Changing a nanobody against a Bacteroidota divergent AAA domain-containing protein

Target sequence: MEDVVAKTIAGFMNTRGGNLFIGIDDEGKPLGLVENYRCLKKPGRDGFEQYIMQLISTKLGTNYCSLVDVSFYQIEGLDVCHLEIKHAHSPVYLHQDDRSHFYIRTGNGTRELDIPEALNYIEENLNGR

Starting nanobody: QVQLQESGGGLVQAGGSLRLSCAASGSGSKVGNGGWYRQAPGKEREFVAAIFRGNITVYADSVKGRFTISRDNAKNTVYLQMNSLKPEDTAVYYCAVSNKNLFDFEYWGQGTQVTVSS

Modelled complex:
């Protein structure tokens, strides 16, 4: 779960930004965040926002926290978290397993680029930005 | 590749109404989840509203109570009814469609200009 969220955030930052809703499934049914809240040191919305910001700081870098706005909506009595993610002006790397990974958004998904692909993409889309 | 065509914008006085339409077409296009975004001059694009497959809707605080998102699956179209328009609603409005709980800001249409005067 954390890996998918982090990869998606990085992918949005490396492309054009976007929005991610957590707590609603692909069929549009609200799932809520109760399971997620129970695993938090501070339960509830504030704790979940802190968890998201810590995920960004740890996996991407503290300086990218300002590119994500966190909002909450209550739908049918269940919390749904909304992340509004701005694009970055420089490459955003995901740090995992002592390695750096580069993700972009393509169509319906998040794709990892290998080193030659990432270098070409960065030069064409992110250099001098 | 999905093609999106936004329409329904224009010049309107404050307090007026407009209805925006977003027709989706192309290979693999169908209305699942729909969303509207806007970009004012010199500002970054911002979220306006989303409608999910179960007719669940979400609105930015700045438009809640004034705007209504809807869809017509038979026409493969998403709508945004904008009432009680304010000058700060002036922007280019873009739509997006998705089969997932996310919307990329990469738009395939040119958007539709909404200008609220007075």
């Amino acid at each position: 779960m954390e890996d998918v969220v982090a990869k998606t955030i990085a992918g949005f930052m490396n492309t054009r930004g976007g929005n991610l809703f957590i707590g609603i499934d692909d069929e549009g049914k609200p799932l809520g965040l109760v399971e997620n809240y129970r695993c938090l040191k501070k339960p509830g919305r504030d704790g979940f926002e802190q968890y998201i910001m810590q995920l960004i700081s740890t996996k991407l870098g503290t300086n990218y926290c300002s590119l994500v706005d966190v909002s909450f909506y209550q739908i049918e009595g269940l919390d749904v978290c909304h992340l509004e993610i701005k694009h970055a002006h420089s490459p955003v790397y995901l740090h995992q397993d002592d390695r750096s990974h580069f993700y972009i958004r393509t169509g319906n998904g998040t794709r990892e680029l290998d080193i030659p692909e990432a270098l070409n993409y960065i030069e064409e889309n992110l250099n001098g930005r | 590749q999905v093609q999106l065509q936004e329409s329904g914008g224009g010049l309107v006085q404050a307090g007026g109404s407009l209805r925006l339409s977003c027709a989706a077409s192309g290979s693999g296009s169908k209305v699942g989840n729909g969303g509207w975004y806007r970009q004012a001059p010199g500002k970054e694009r911002e979220f306006v509203a989303a409608i999910f497959r179960g007719n669940i809707t979400v609105y930015a605080d700045s438009v809640k109570g004034r705007f209504t998102i809807s869809r017509d699956n038979a026409k493969n179209t998403v709508y945004l009814q904008m009432n009680s328009l304010k000058p700060e609603d002036t922007a280019v409005y873009y739509c997006a469609v998705s089969n997932k709980n996310l919307f990329d800001f990469e738009y395939w249409g040119q958007g539709t200009q909404v200008t609220v005067s007075s």

The site runs from the target's helical F12 across strand residues N19, F21, Y73, I75 and H82, flanked by the I24–G28 loop and R105. The nanobody meets it with CDR2, CDR3 and framework residues Y37 and F47. Numbering is sequential along each chain, with no antibody scheme applied.

All structures and effects on binding here are computed, not measured. Each mutant is built on and compared with the template, the best design so far. Changes are always to the nanobody.

Mutant 1. In the computational model, does L102->P tighten or loosen the complex? Prediction: It loosens it greatly. In CDR3, L102 rests against target F12, L20 and R105, whereas the mutant cannot be placed reliably. Proline is shorter and restricts the backbone, which may not suit this arrangement of the loop.

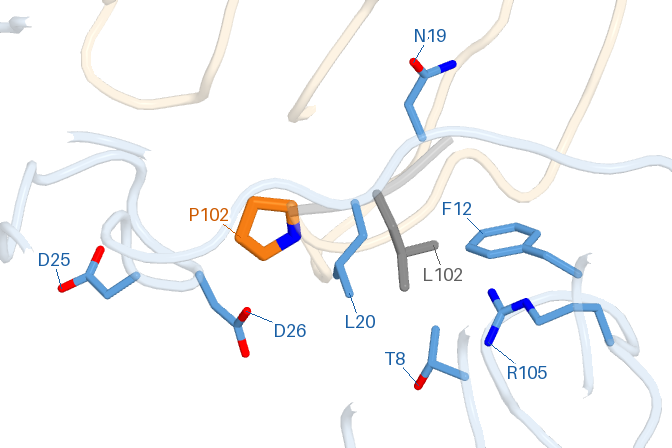
L102->P laid onto the earlier pose near target F12, L20 and R105, with the old side chain gray, the new one orange and target residues blue. Only one of the repeated predictions is pictured each time, with dashes for its possible hydrogen bonds; a bond that most other predictions lack is treated as absent in the text.

Mutant 2. Will the target be bound less tightly after N101->G, D104->N and E106->D? Prediction: Yes, less tightly, and the pose becomes uncertain. In the template's CDR3, N101 hydrogen-bonds to the backbone of target F21, I24 and D25, D104 forms a salt bridge with target R105, and E106 touches target R16. Losing N101's amide or D104's charge could matter, but their effects cannot be separated.

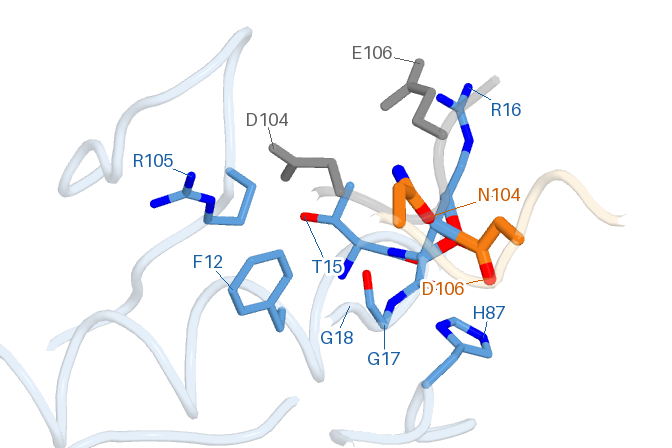
D104->N and E106->D near target F12, R16 and R105.

Mutant 3. Judge the G54->N, Y59->M and N101->S mutant: does modelled binding drop? Prediction: Yes, it drops, leaving no dependable pose. In the template's CDR2, G54 grazes target E27 and G28, and Y59's backbone bonds to target Y73. Serine at 101 may be too short to reach the target's loop as asparagine does, though any of the three changes could be responsible.

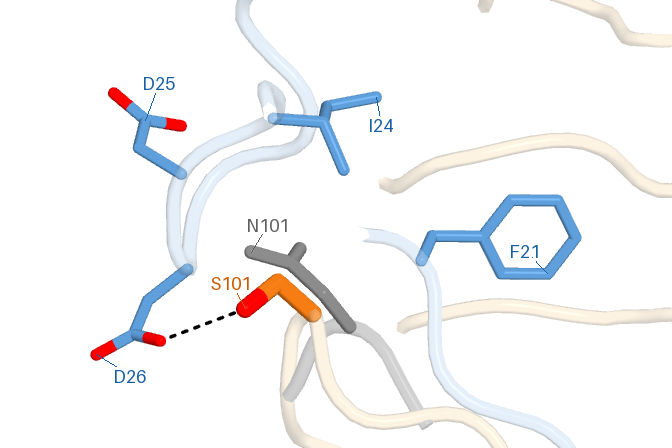
N101->S beside target F21, I24 and D25.

Mutant 4. Does the I56->K mutant gain or lose affinity for the target? Prediction: It gains affinity. In CDR2, I56 touches only target I75. Lysine keeps that contact, reaches target E76 and hydrogen-bonds to the target's G28 backbone, while the nanobody's F52 also meets I75. A long chain with a positive tip plausibly suits a greasy spot bordered by acidic loops. This becomes the template.

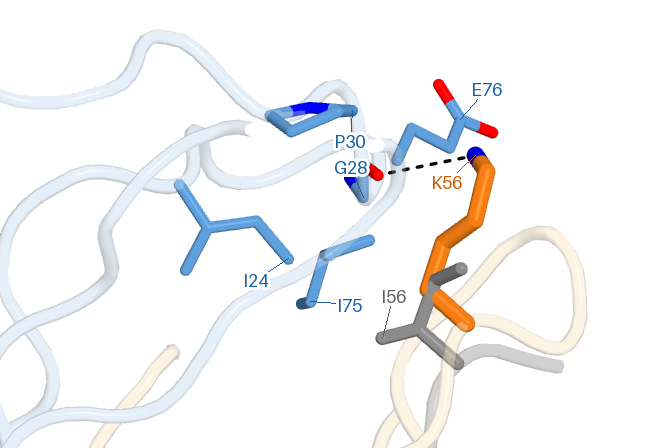
I56->K among target G28, I75 and E76.

Mutant 5. In the model, do V58->L, N99->L and L102->P tighten or loosen the complex? Prediction: They tighten it, and the pose shifts. L58 in CDR2 adds target V80 to valine's contacts with Y73 and I75. Position 99 in CDR3 has no lasting contact before or after. Residue 102 leaves target F12, L20 and R105 for I24, D26 and G28. Framework R45 gains a salt bridge to target E84, while K56 loses its bond to G28.

Proline alone fared badly in mutant 1, so its effect apparently depends on the surrounding sequence and pose. No single change can be credited, and all three enter the template.

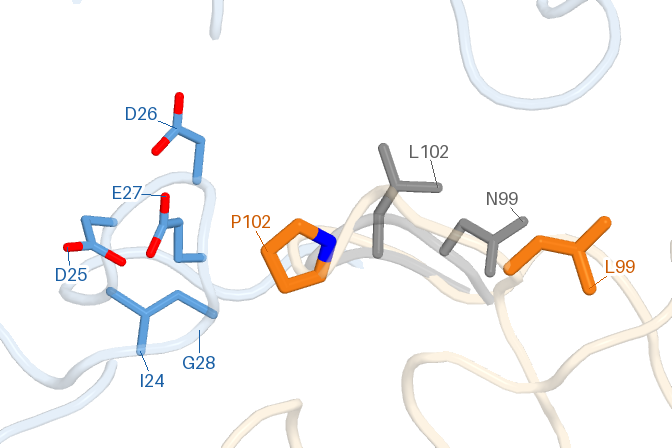
L102->P and N99->L near target I24, D26 and G28, with the old nanobody laid onto the new pose.

Mutant 6. Will the target be bound less tightly after R53->I, F103->G and D104->P? Prediction: Yes, far less tightly. In CDR2, residue 53 trades a hydrogen bond to the target's D26 backbone for contact with E27. F103 lies on target I24, D25 and D26 and pairs backbones with F21, whereas glycine holds no steady contact. P104 still touches target F12 but cannot keep the salt bridge to R105. The missing ring and charge are both plausible causes.

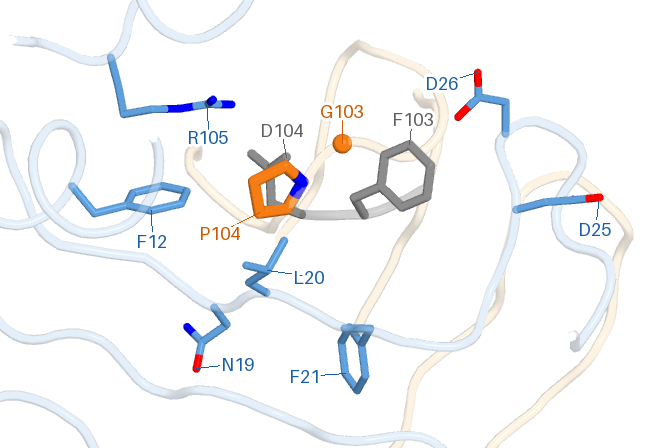
D104->P and F103->G near target F12, F21, D25 and R105.

Mutant 7. Judge the L58->I mutant: does modelled binding drop? Prediction: Yes, it drops. Isoleucine keeps target Y73 and I75 but exchanges V80 for F21. The nanobody's F52 and P102 also lose target G28, and F103 loses I24. Branching next to the backbone may seat the nanobody slightly differently, although the contacts do not establish a cause.

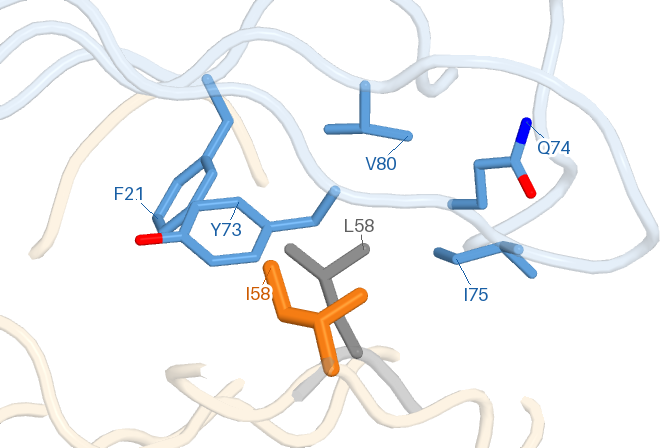
L58->I among target F21, Y73, I75 and V80.

Mutant 8. Does the E106->D mutant gain or lose affinity? Prediction: It loses a great deal. E106 simply rests on target N108. Aspartate adds a hydrogen bond there, a contact with target F12 and a salt bridge to target R105, so the local contacts do not explain the result. The shorter acid may pull CDR3 out of position, since N101 loses target N108, and both P102 and F52 lose target G28.

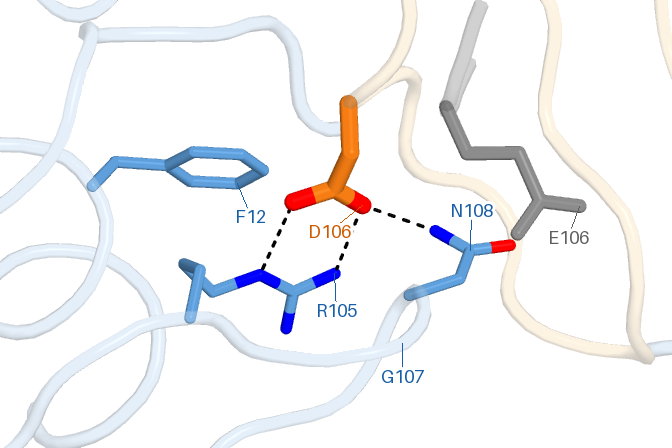
E106->D near target F12, R105 and N108.

Mutant 9. In the model, does L58->A tighten or loosen the complex? Prediction: Neither; it is about unchanged, and the template keeps leucine. Alanine retains target I75 but loses Y73 and V80. The salt bridges from R45 to target E84 and from K56 to target E76 disappear, while K56 gains contact with target K29 and I75. Bulk at 58 thus seems dispensable here, and losing V80 is unlikely to explain mutant 7 by itself.

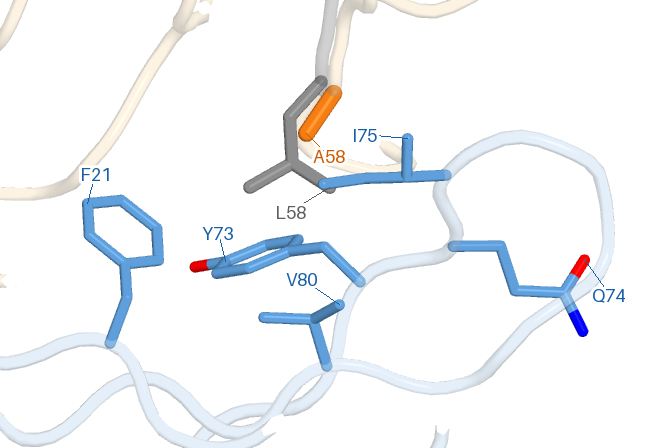
L58->A facing target Y73, I75 and V80.

Mutant 10. Will the target be bound less tightly after T57->K? Prediction: No, more tightly. Both threonine and lysine at this CDR2 position only brush target I75, and the one added contact lies elsewhere, between the nanobody's F105 and target N19. Extra positive charge might suit the acidic surroundings, but direct contacts offer little explanation. K57 joins the template.

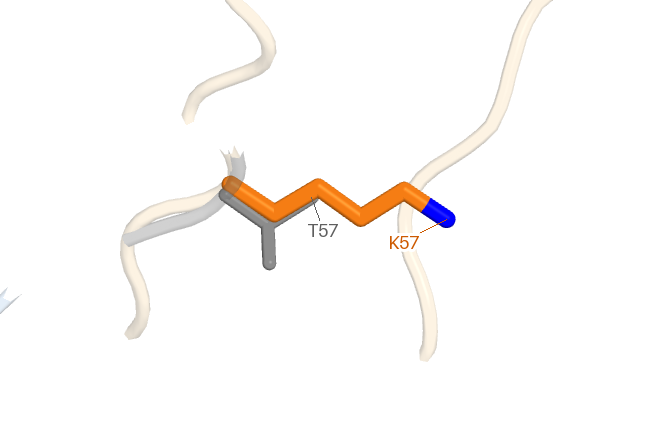
T57->K, with no target residue close enough to be drawn.

Mutant 11. Judge the F52->Q mutant: does modelled binding drop? Prediction: Yes, it drops steeply, and no reliable pose emerges. In CDR2, F52 nestles among target F21, I24, G28 and I75. Polar, flexible glutamine is probably a poor substitute for a flat ring in this hydrophobic patch.

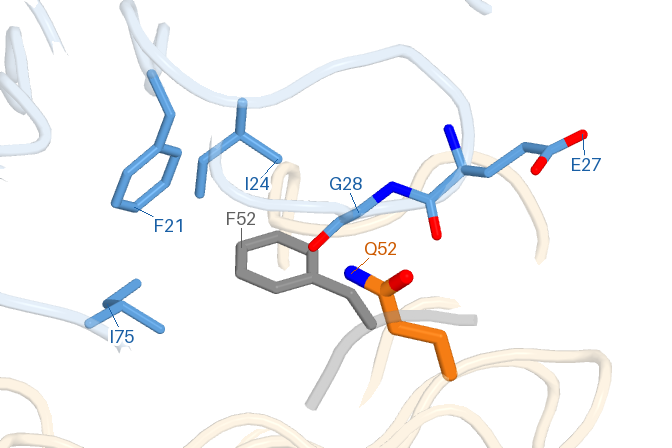
F52->Q among target F21, I24, G28 and I75.

Mutant 12. Does the F105->G mutant gain or lose affinity? Prediction: It loses much of it. The nanobody's F105 covers target N19 and F21, and its backbone hydrogen-bonds to N19. Glycine only skims target R105, T106 and G107. The pose shifts, with F47 leaving target F21 and F52 leaving I75, which suggests that the ring helps hold the wider interface in place.

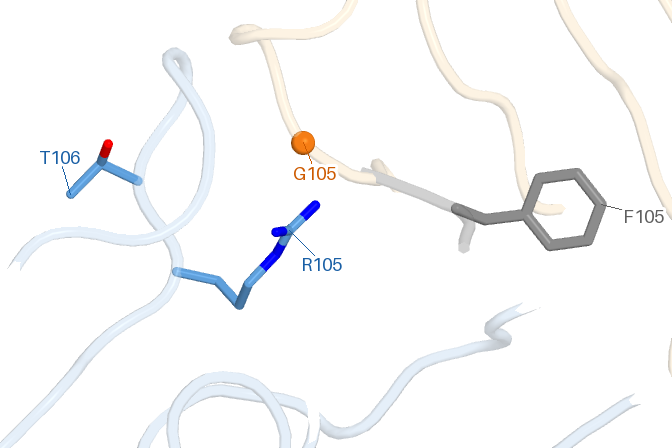
F105->G near target R105 and T106, with the old nanobody laid onto the new pose.

Mutant 13. In the model, do F52->L, P102->T and F103->Y tighten or loosen the complex? Prediction: They loosen it greatly, and the pose is unresolved. All three template residues touch target I24. Leucine removes the ring at 52, threonine frees the backbone at 102, and tyrosine adds a hydroxyl at 103. Mutant 11 makes position 52 a suspect, but the blame cannot be divided.

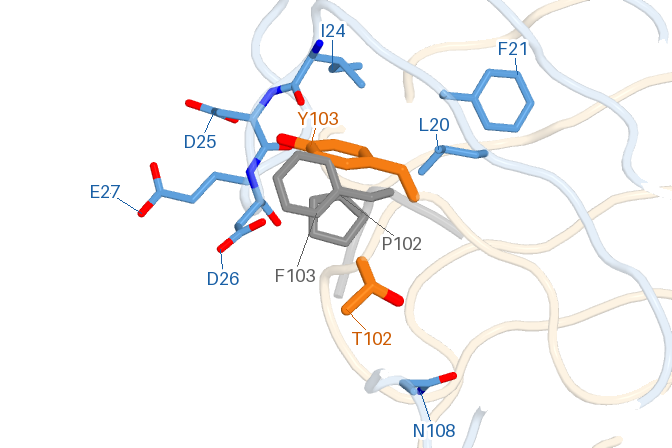
F103->Y and P102->T beside target F21, I24, D25 and D26.

Mutant 14. Will the target be bound less tightly after K56->G, L58->A and P102->A? Prediction: Yes, much less tightly. Glycine gives up K56's contact with target P30 and its salt bridge to E76. A58 keeps only target Y73 and I75, losing F21, Q74 and V80. A102 lets go of the target's I24–G28 loop, and D104 and F105 lose target N19. Since L58->A alone was tolerated in an earlier template, the other two changes are likelier causes.

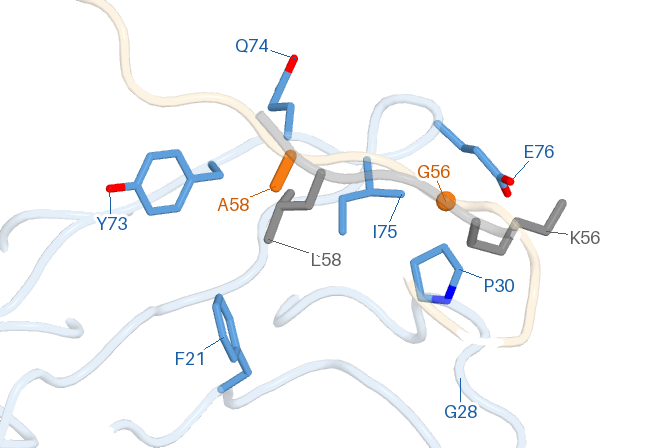
L58->A and K56->G near target P30, Y73, I75 and E76.

Mutant 15. Judge the F52->T, K57->T and P102->A mutant: does modelled binding drop? Prediction: Yes, sharply, with no trustworthy pose. Small, polar threonine probably cannot fill F52's place against target F21, I24 and I75. T57 reverses the favorable change of mutant 10, and alanine removes the proline that lies on the target's I24–G28 loop. All three may contribute.

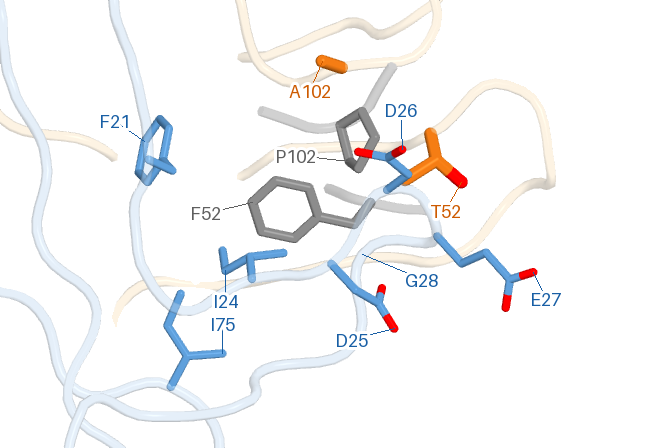
P102->A and F52->T near target F21, I24, G28 and I75.

The best design is mutant 10, carrying I56->K, T57->K, V58->L, N99->L and L102->P. It is predicted to bind far better than the start, with a confidently modelled interface.

Final nanobody: QVQLQESGGGLVQAGGSLRLSCAASGSGSKVGNGGWYRQAPGKEREFVAAIFRGNKKLYADSVKGRFTISRDNAKNTVYLQMNSLKPEDTAVYYCAVSLKNPFDFEYWGQGTQVTVSS

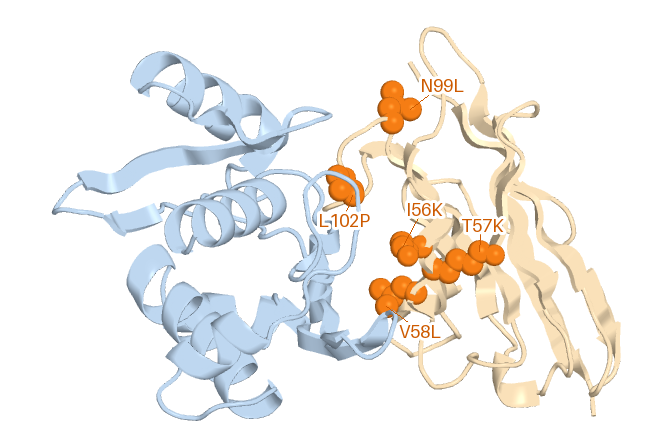
The final complex, with the target pale blue, the nanobody pale orange and side chains that differ from the start as orange spheres.

The predictions favor aromatic cover of the target's patch around F21, with phenylalanine at nanobody positions 52 and 105. Next to these, F103 pairs backbones with target F21 and joins P102 on the I24–G28 loop, although proline is favored only in the company of other changes. Lysine suits 56, beside target E76, and also 57, for less evident reasons. Position 58 accepts leucine or alanine better than isoleucine.

The favored design also keeps D104 paired with target R105 and E106 on target N108. Its framework sets Y37 and F47 against target H82, and forms salt bridges from E44 to target K86 and from R45 to target E84, though none of these framework residues is varied here. The predictions argue against polar replacements at 52, glycine at 105 and aspartate at 106, even though that aspartate makes more local contacts.